The chosen site on bacterial 7-carboxy-7-deazaguanine synthase asks a binder to grip a surface made largely of loops, where acidic and basic side chains alternate with exposed backbone and a few hydrophobic groups. Covering such a surface displaces water from polar atoms, which then need new partners of the appropriate charge and geometry.

Target sequence: MAVLTDTLRLTETFLSLQGEGEHAGLLCYFIRTAGCDLRCRWCDTDYSWTGGVKHSLDDIVAGIPEGVTLVQITGGEPLLQKEAVIELIKRLSAEYAVLLETGGHRSIEGLPPATHIVLDIKLPGSNEAHHNFADNLPFLKSSDEIKFVIADRRDYEAARSWINEHRLHQLCKLLVSPVFGEIAPSDLAQWVIEDRLPVRMQLQQHKLIWDPNRRGV

The starting design is a 71-residue minibinder: QPPFDDFDDLFWELYDEFQEEVAEKRERHARAGGGGEDERELRRELRRDYARMVERYYRMQEERRREEERR

Backbone model:
Amino acid sequence: MAVLTDTLRLTETFLSLQGEGEHAGLLCYFIRTAGCDLRCRWCDTDYSWTGGVKHSLDDIVAGIPEGVTLVQITGGEPLLQKEAVIELIKRLSAEYAVLLETGGHRSIEGLPPATHIVLDIKLPGSNEAHHNFADNLPFLKSSDEIKFVIADRRDYEAARSWINEHRLHQLCKLLVSPVFGEIAPSDLAQWVIEDRLPVRMQLQQHKLIWDPNRRGV
Amino acid sequence: QPPFDDFDDLFWELYDEFQEEVAEKRERHARAGGGGEDERELRRELRRDYARMVERYYRMQEERRREEERR
């Protein structure tokens, strides 16, 4: 038992559908950690910077509803609380597929092998690209994912440079998604098609599912 | 007694100070009768305050790193 890592600061836990990545559309229990040491310009989870409350890891595990097979640890930045996150993943991995979404600026070294990592590589449009930690790349597994959030053509070119310079398509799955409201999804799709970029384009499904036009579903 | 033993500890100390400030501002906003436009302005203010807290965190890390290099 890791006595020093028995609590985790959370802003929320909730059951929903995964909106991104390989597991998009599946039932998922989200564990949102409090705090982030980045201020990405397009971040839409800025509410996670307040309201953090410590929870015991036992209480967190006990709170997972029946019927859940997929758990995502996200935030904020979960690796601000890395030791507790590692312990939580170890407790969850016997029963659940566990996703960890991280901003890519903190080291992923030492995460349990069963962890499905979704690593964000920051592009210029985030204003945080200078914090990227390329030494994370050797620790990625083929089951992991790299996510690029694209605000404009400059971001797209930067993502393409990352992919080509580091041969990222040989490391793991690659995701590109448009910043909602800043780039037309059709523009991003056209660029990916023209370049035959080896990526999966994704949309933030929550922005489509929960918009004001939805009736009863 | 060193001021900080770990950079993550520094982050959480600043975060806890920030959370107290947020609570005070939210109480003042609620007492003033809060509205949709006033709430959006509060959110923008709190976002700027958080950005300043993160800047302070990085500045204090850099100062600590420079002191360690001088030893």

All structures are computer models, and every effect on binding is predicted from them rather than measured.

On binder helix 1, F11 and W12 lie against target L80 and its surroundings, flanked by salt bridges from D8 to target R106 and from D16 to target R9. Helix 2 meets target D37, R39, D46 and W49. Each mutant is made from and compared with the incumbent, the best design so far. All mutations are in the binder, and target residues are marked as such.

## Mutant 1: R47S

R47S is predicted to impair binding severely. In the incumbent, R47 reaches from helix 2 to form a salt bridge with target D46 and a hydrogen bond to the backbone of target C40. Serine is probably too short to span this gap, and the mutant has no reliable bound structure.

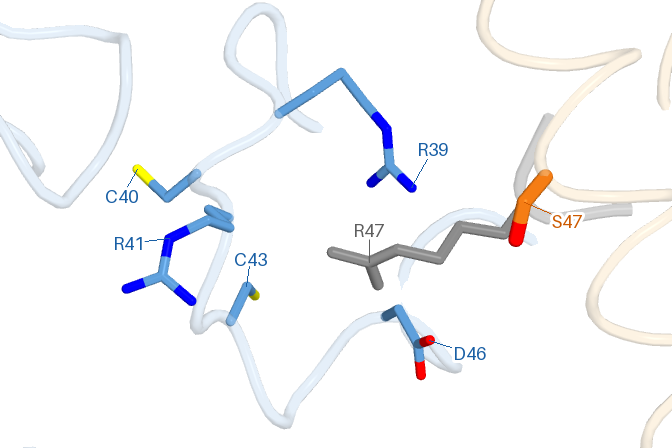
R47S laid onto the incumbent's pose, with the old side chain in gray, the new one in orange and target residues, including C40 and D46, in blue. Here and below, any dashes link polar atoms that lie close in one sampled model; only those that persist from model to model count as bonds in the text.

## Mutant 2: R47M and Y50V

Together, R47M and Y50V leave predicted binding about the same and are not kept. Methionine gives up the salt bridge but rests against target D46 and W49. Valine loses the hydrogen bond from Y50 to the backbone of target C36, while touching target W49 and T50. Nonpolar contact may thus replace the charge at position 47, at least in this pairing.

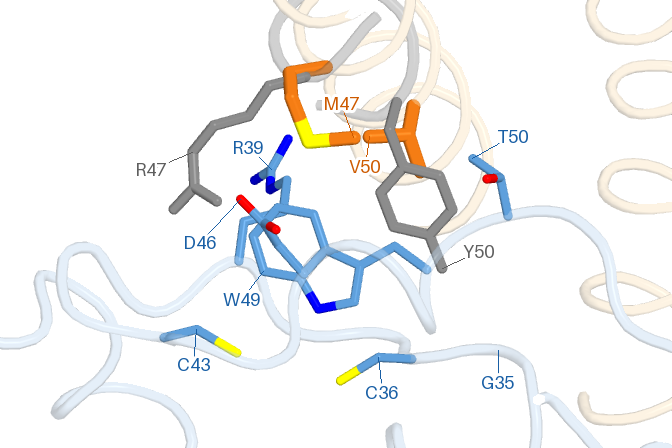
R47M and Y50V beside target C36, D46, W49 and T50.

## Mutant 3: Y58F

Y58F performs on a par with the incumbent in silico and is set aside. The ring still lies against target D37 and H131, so the lost hydrogen bond from the hydroxyl to the target D37 backbone appears to matter little.

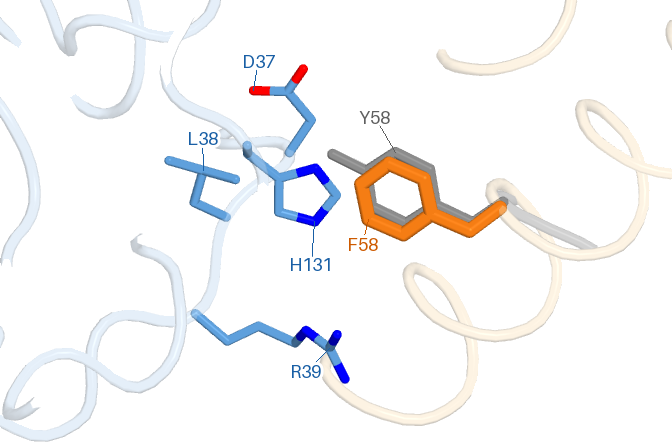
Y58F with target D37, R39 and H131.

## Mutant 4: F11Y and R47Q

The mutant carrying F11Y and R47Q underperforms by a wide margin in silico, with no well-defined placement on the target. Tyrosine adds a hydroxyl where F11 fits against target G35, C36, D37 and L80, and glutamine removes the charge facing target D46. Either change could be responsible.

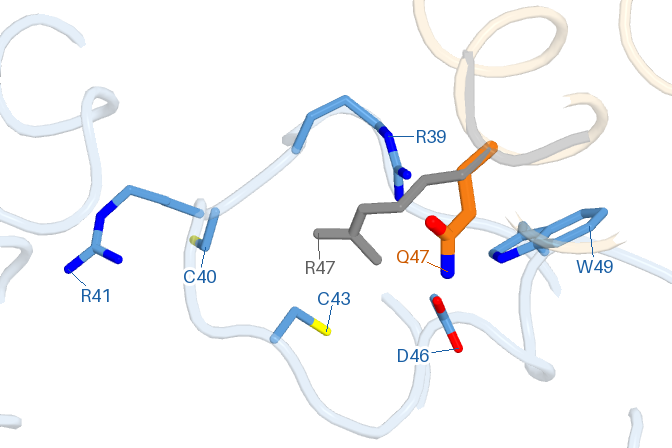
R47Q superimposed on the incumbent's pose near target C40, D46 and W49.

## Mutant 5: W12D

A large loss of binding is predicted for W12D. The tryptophan on helix 1 covers target R9, L80 and Q81, whereas the mutant cannot be docked with confidence. Aspartate could in principle pair with the arginine, but apparently cannot make up for the broad indole surface.

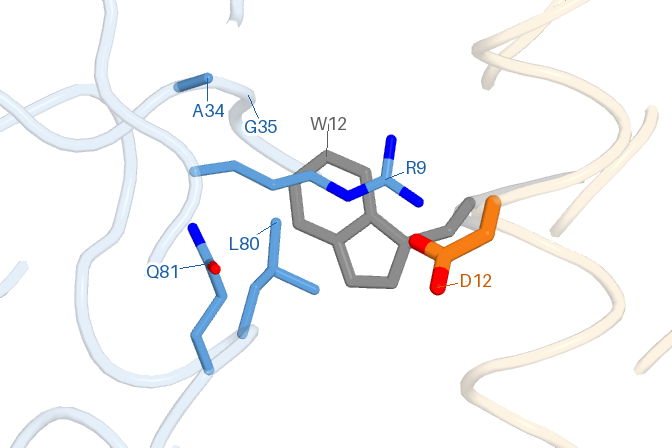
W12D placed on the incumbent's pose among target R9, L80 and Q81.

## Mutant 6: F11Q

F11Q greatly underperforms in silico and yields no dependable complex. Phenylalanine fills the space between target L80 and the target loop from G35 to D37. A flexible, polar amide probably fits this space poorly and is costly to remove from water.

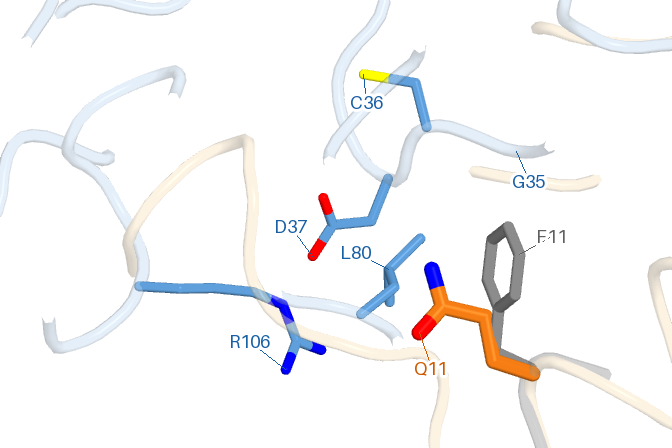
F11Q overlaid on the incumbent's pose with target G35, C36, D37 and L80.

## Mutant 7: R47L and Y50F

Combining R47L with Y50F is predicted to impair binding sharply. The groups that bond to target D46 and the target C36 backbone are removed, and no convincing binding mode remains. Mutant 2 tolerates those same losses, so shape may matter here: branched leucine might not reach where methionine does. Neither mutation is tested alone.

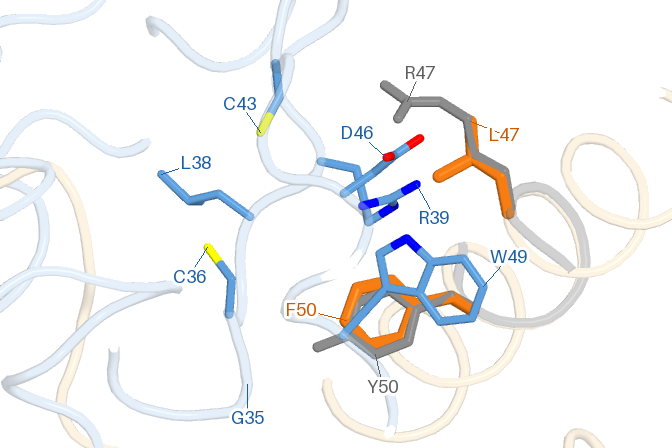
R47L and Y50F laid onto the incumbent's pose near target C36, D46 and W49.

## Mutant 8: D16R and L46V

D16R with L46V falls far below the incumbent in silico, leaving the binder's position uncertain. D16 pairs with target R9, and arginine would set like charges face to face. This is the likelier cause, since binder L46 has no stable target contact, although valine could also weaken helix 2.

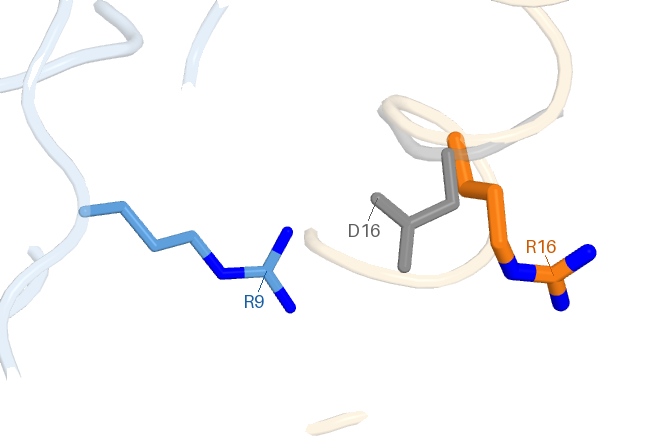
D16R superimposed on the incumbent's pose beside target R9.

## Mutant 9: Q19E

Q19E is predicted to improve binding and becomes the incumbent. Like glutamine, the glutamate on helix 1 touches target T50 and hydrogen-bonds to the target G51 backbone. Its packing against target G51 disappears, as do the contact of Y15 with the target W49 side chain and the salt bridge from R43 to target D46. These changes do not explain the gain.

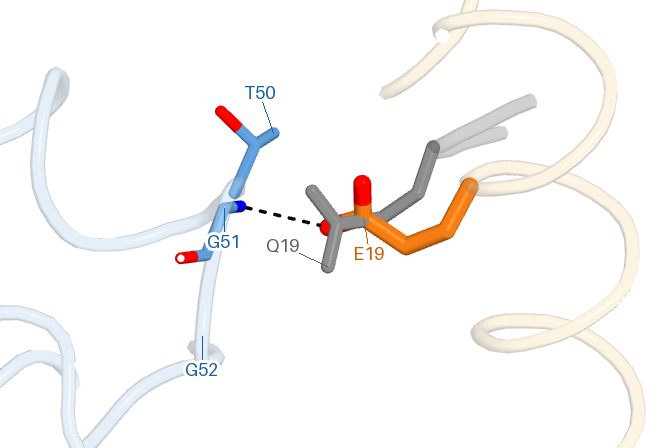
Q19E alongside target T50, G51 and G52.

## Mutant 10: R43W

R43W makes little difference to predicted binding and is not retained. In the incumbent, R43 on helix 2 sits near the like charge of target R215. Tryptophan removes that pairing and touches target T50, but the seemingly better match brings no clear benefit.

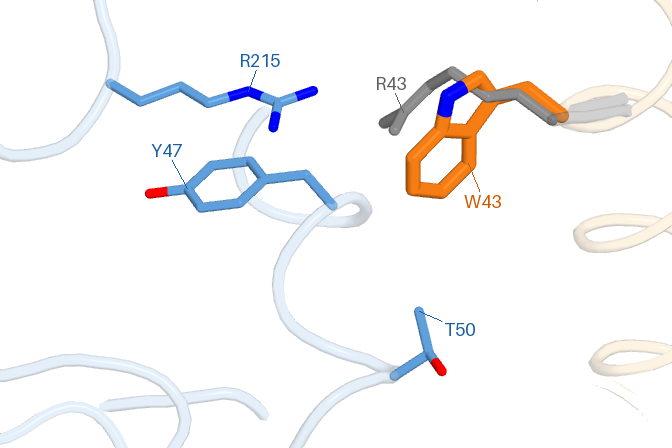
R43W with target Y47, T50 and R215.

## Mutant 11: R47P

With R47P, the design underperforms heavily in silico and has no trustworthy bound arrangement. Proline cannot reproduce the arginine's salt bridge to target D46 and is unlikely to reach target W49. Lacking an amide hydrogen, it may also distort helix 2.

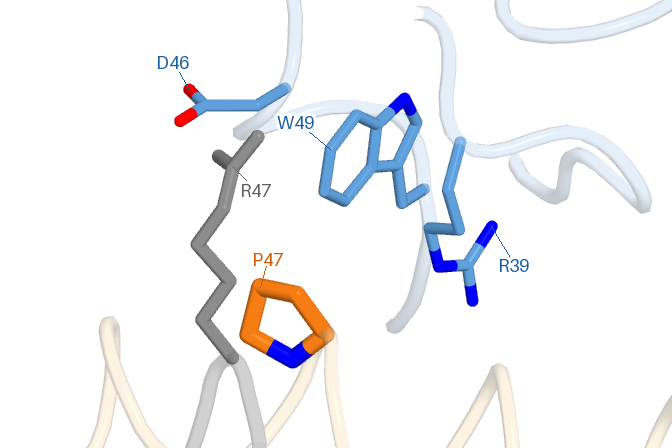
R47P near target R39, D46 and W49.

## Mutant 12: D16P

D16P is predicted to impair binding greatly, and the complex becomes ill defined. The mutation removes the partner of target R9 and puts a helix breaker inside helix 1, so the effects of charge and backbone geometry cannot be separated.

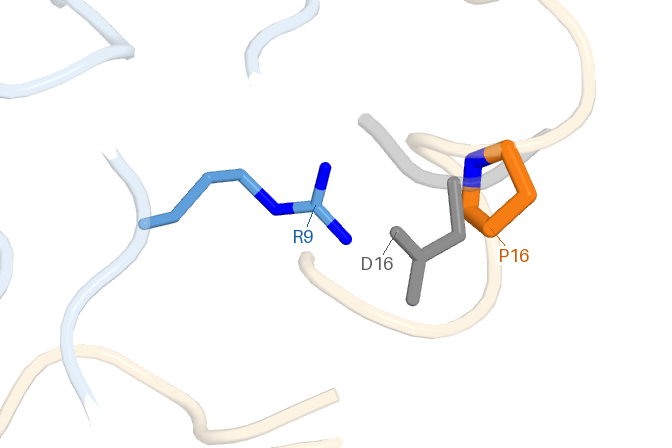
D16P and target R9.

## Mutant 13: Y58K

Y58K roughly matches the incumbent in silico, so tyrosine stays. Lysine trades the contacts with target D37 and H131 for a salt bridge to target E128, while binder F4 settles against target D37, L38 and H131. These gains may offset the missing ring.

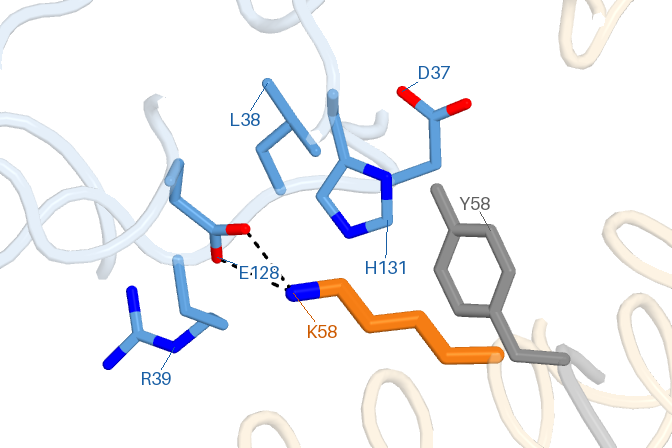
Y58K among target D37, E128 and H131.

## Mutant 14: F11M and E19H

Predicted binding is much poorer with F11M and E19H. Histidine keeps the hydrogen bond to the target G51 backbone and adds another to target T50, but methionine sustains none of the contacts of F11. The binder shifts, and D8 loses its salt bridge to target R106. Loss of the phenyl ring is the probable cause, consistent with F11Q, though histidine may contribute.

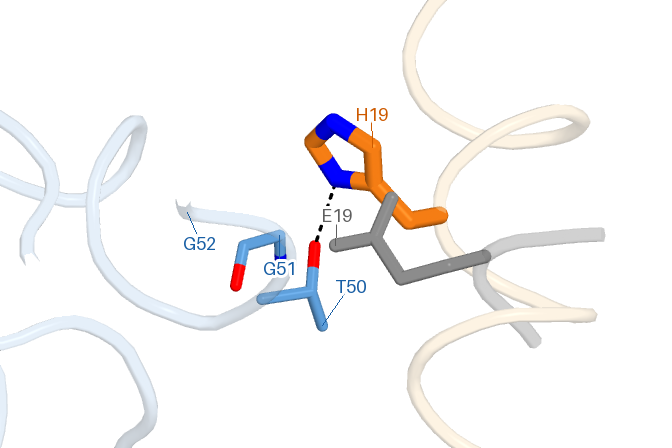
E19H beside target T50, G51 and G52.

## Mutant 15: A51D and Y57V

The combination of A51D and Y57V outperforms the incumbent in silico, and both mutations are carried forward with Q19E. Where A51 on helix 2 only grazes target R39, aspartate engages it through packing, a salt bridge and a backbone hydrogen bond. V57 makes no lasting contact, giving up the hydrogen bond from Y57 to target R106. Elsewhere, Q1 gains contacts with target H105 and F133, and F7 with target D37. The new charge pair is a plausible source of the improvement, but its effect is not isolated.

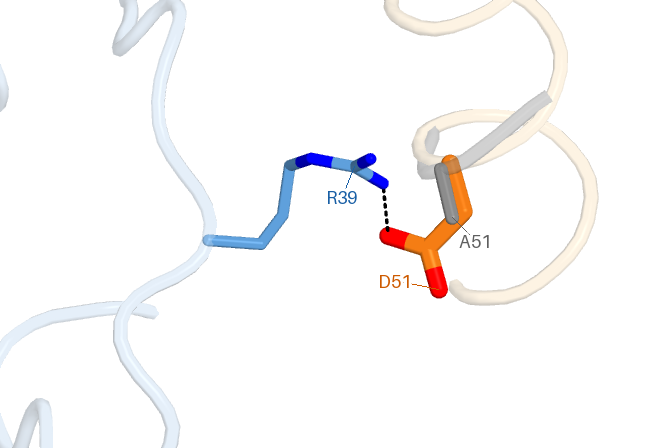
A51D next to target R39.

## Mutant 16: R47D and V57Y

R47D paired with the reversion V57Y underperforms in silico. Tyrosine recovers its hydrogen bond to target R106, while D47 loses the salt bridge to target D46 and finds no other stable partner. A short acid probably suits this acidic neighborhood poorly, although the reversion may share the cost.

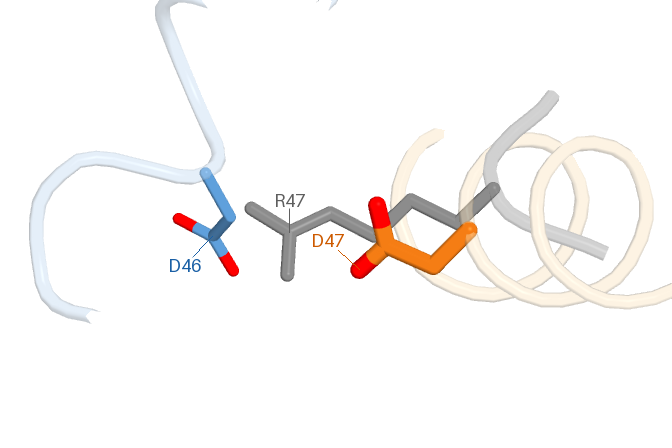
R47D and target D46.

## Mutant 17: D8S and R56E

D8S and R56E are jointly about neutral for predicted binding, and the incumbent stands. Serine remains against target L80 and exchanges the salt bridge with target R106 for a hydrogen bond to the target L80 backbone, which may compensate. Position 56 has no persistent target contact before or after.

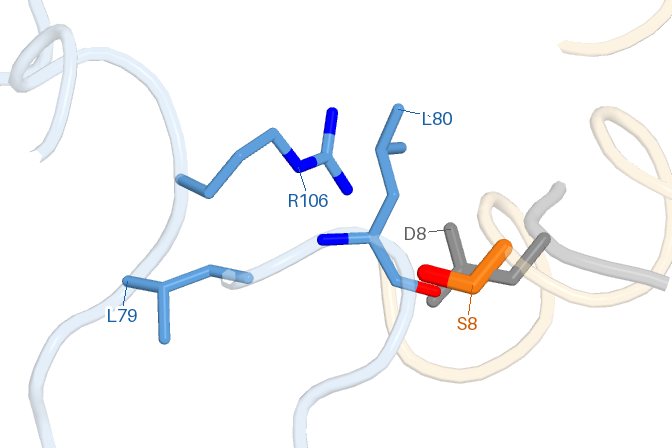
D8S with target L79, L80 and R106.

## The resulting design

The best design overall is mutant 15, which carries Q19E, A51D and Y57V. It far outperforms the starting design in silico, and its interface is modelled with confidence.

Final sequence: QPPFDDFDDLFWELYDEFEEEVAEKRERHARAGGGGEDERELRRELRRDYDRMVERVYRMQEERRREEERR

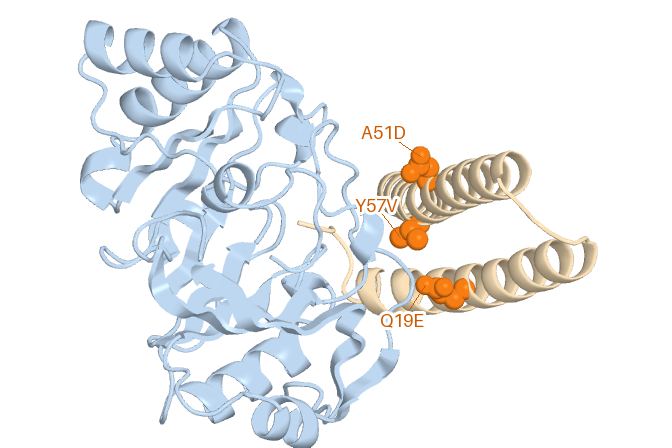
The whole final complex, with the target in pale blue, the binder in pale orange and the side chains changed by Q19E, A51D and Y57V as orange spheres.

The predictions favor an aromatic center bordered by complementary charges. On helix 1, F11 and W12 provide broad rings against target L80 and its neighbors, D16 supplies an acid for target R9, and glutamate is preferred to glutamine at position 19, near target G51. On helix 2, position 47 appears to need a long side chain that reaches target D46: arginine, or methionine when accompanied by V50. An aspartate at position 51, facing target R39, is favored in combination with V57.

Binder positions 8, 43, 56 and 58 tolerate the substitutions tried, even where a polar bond is lost. The changes to avoid, by these predictions, are replacing the rings at 11 or 12 with nonaromatic side chains, putting a short residue at 47, setting like charges opposite target R9 or D46, and introducing proline at helical contact positions.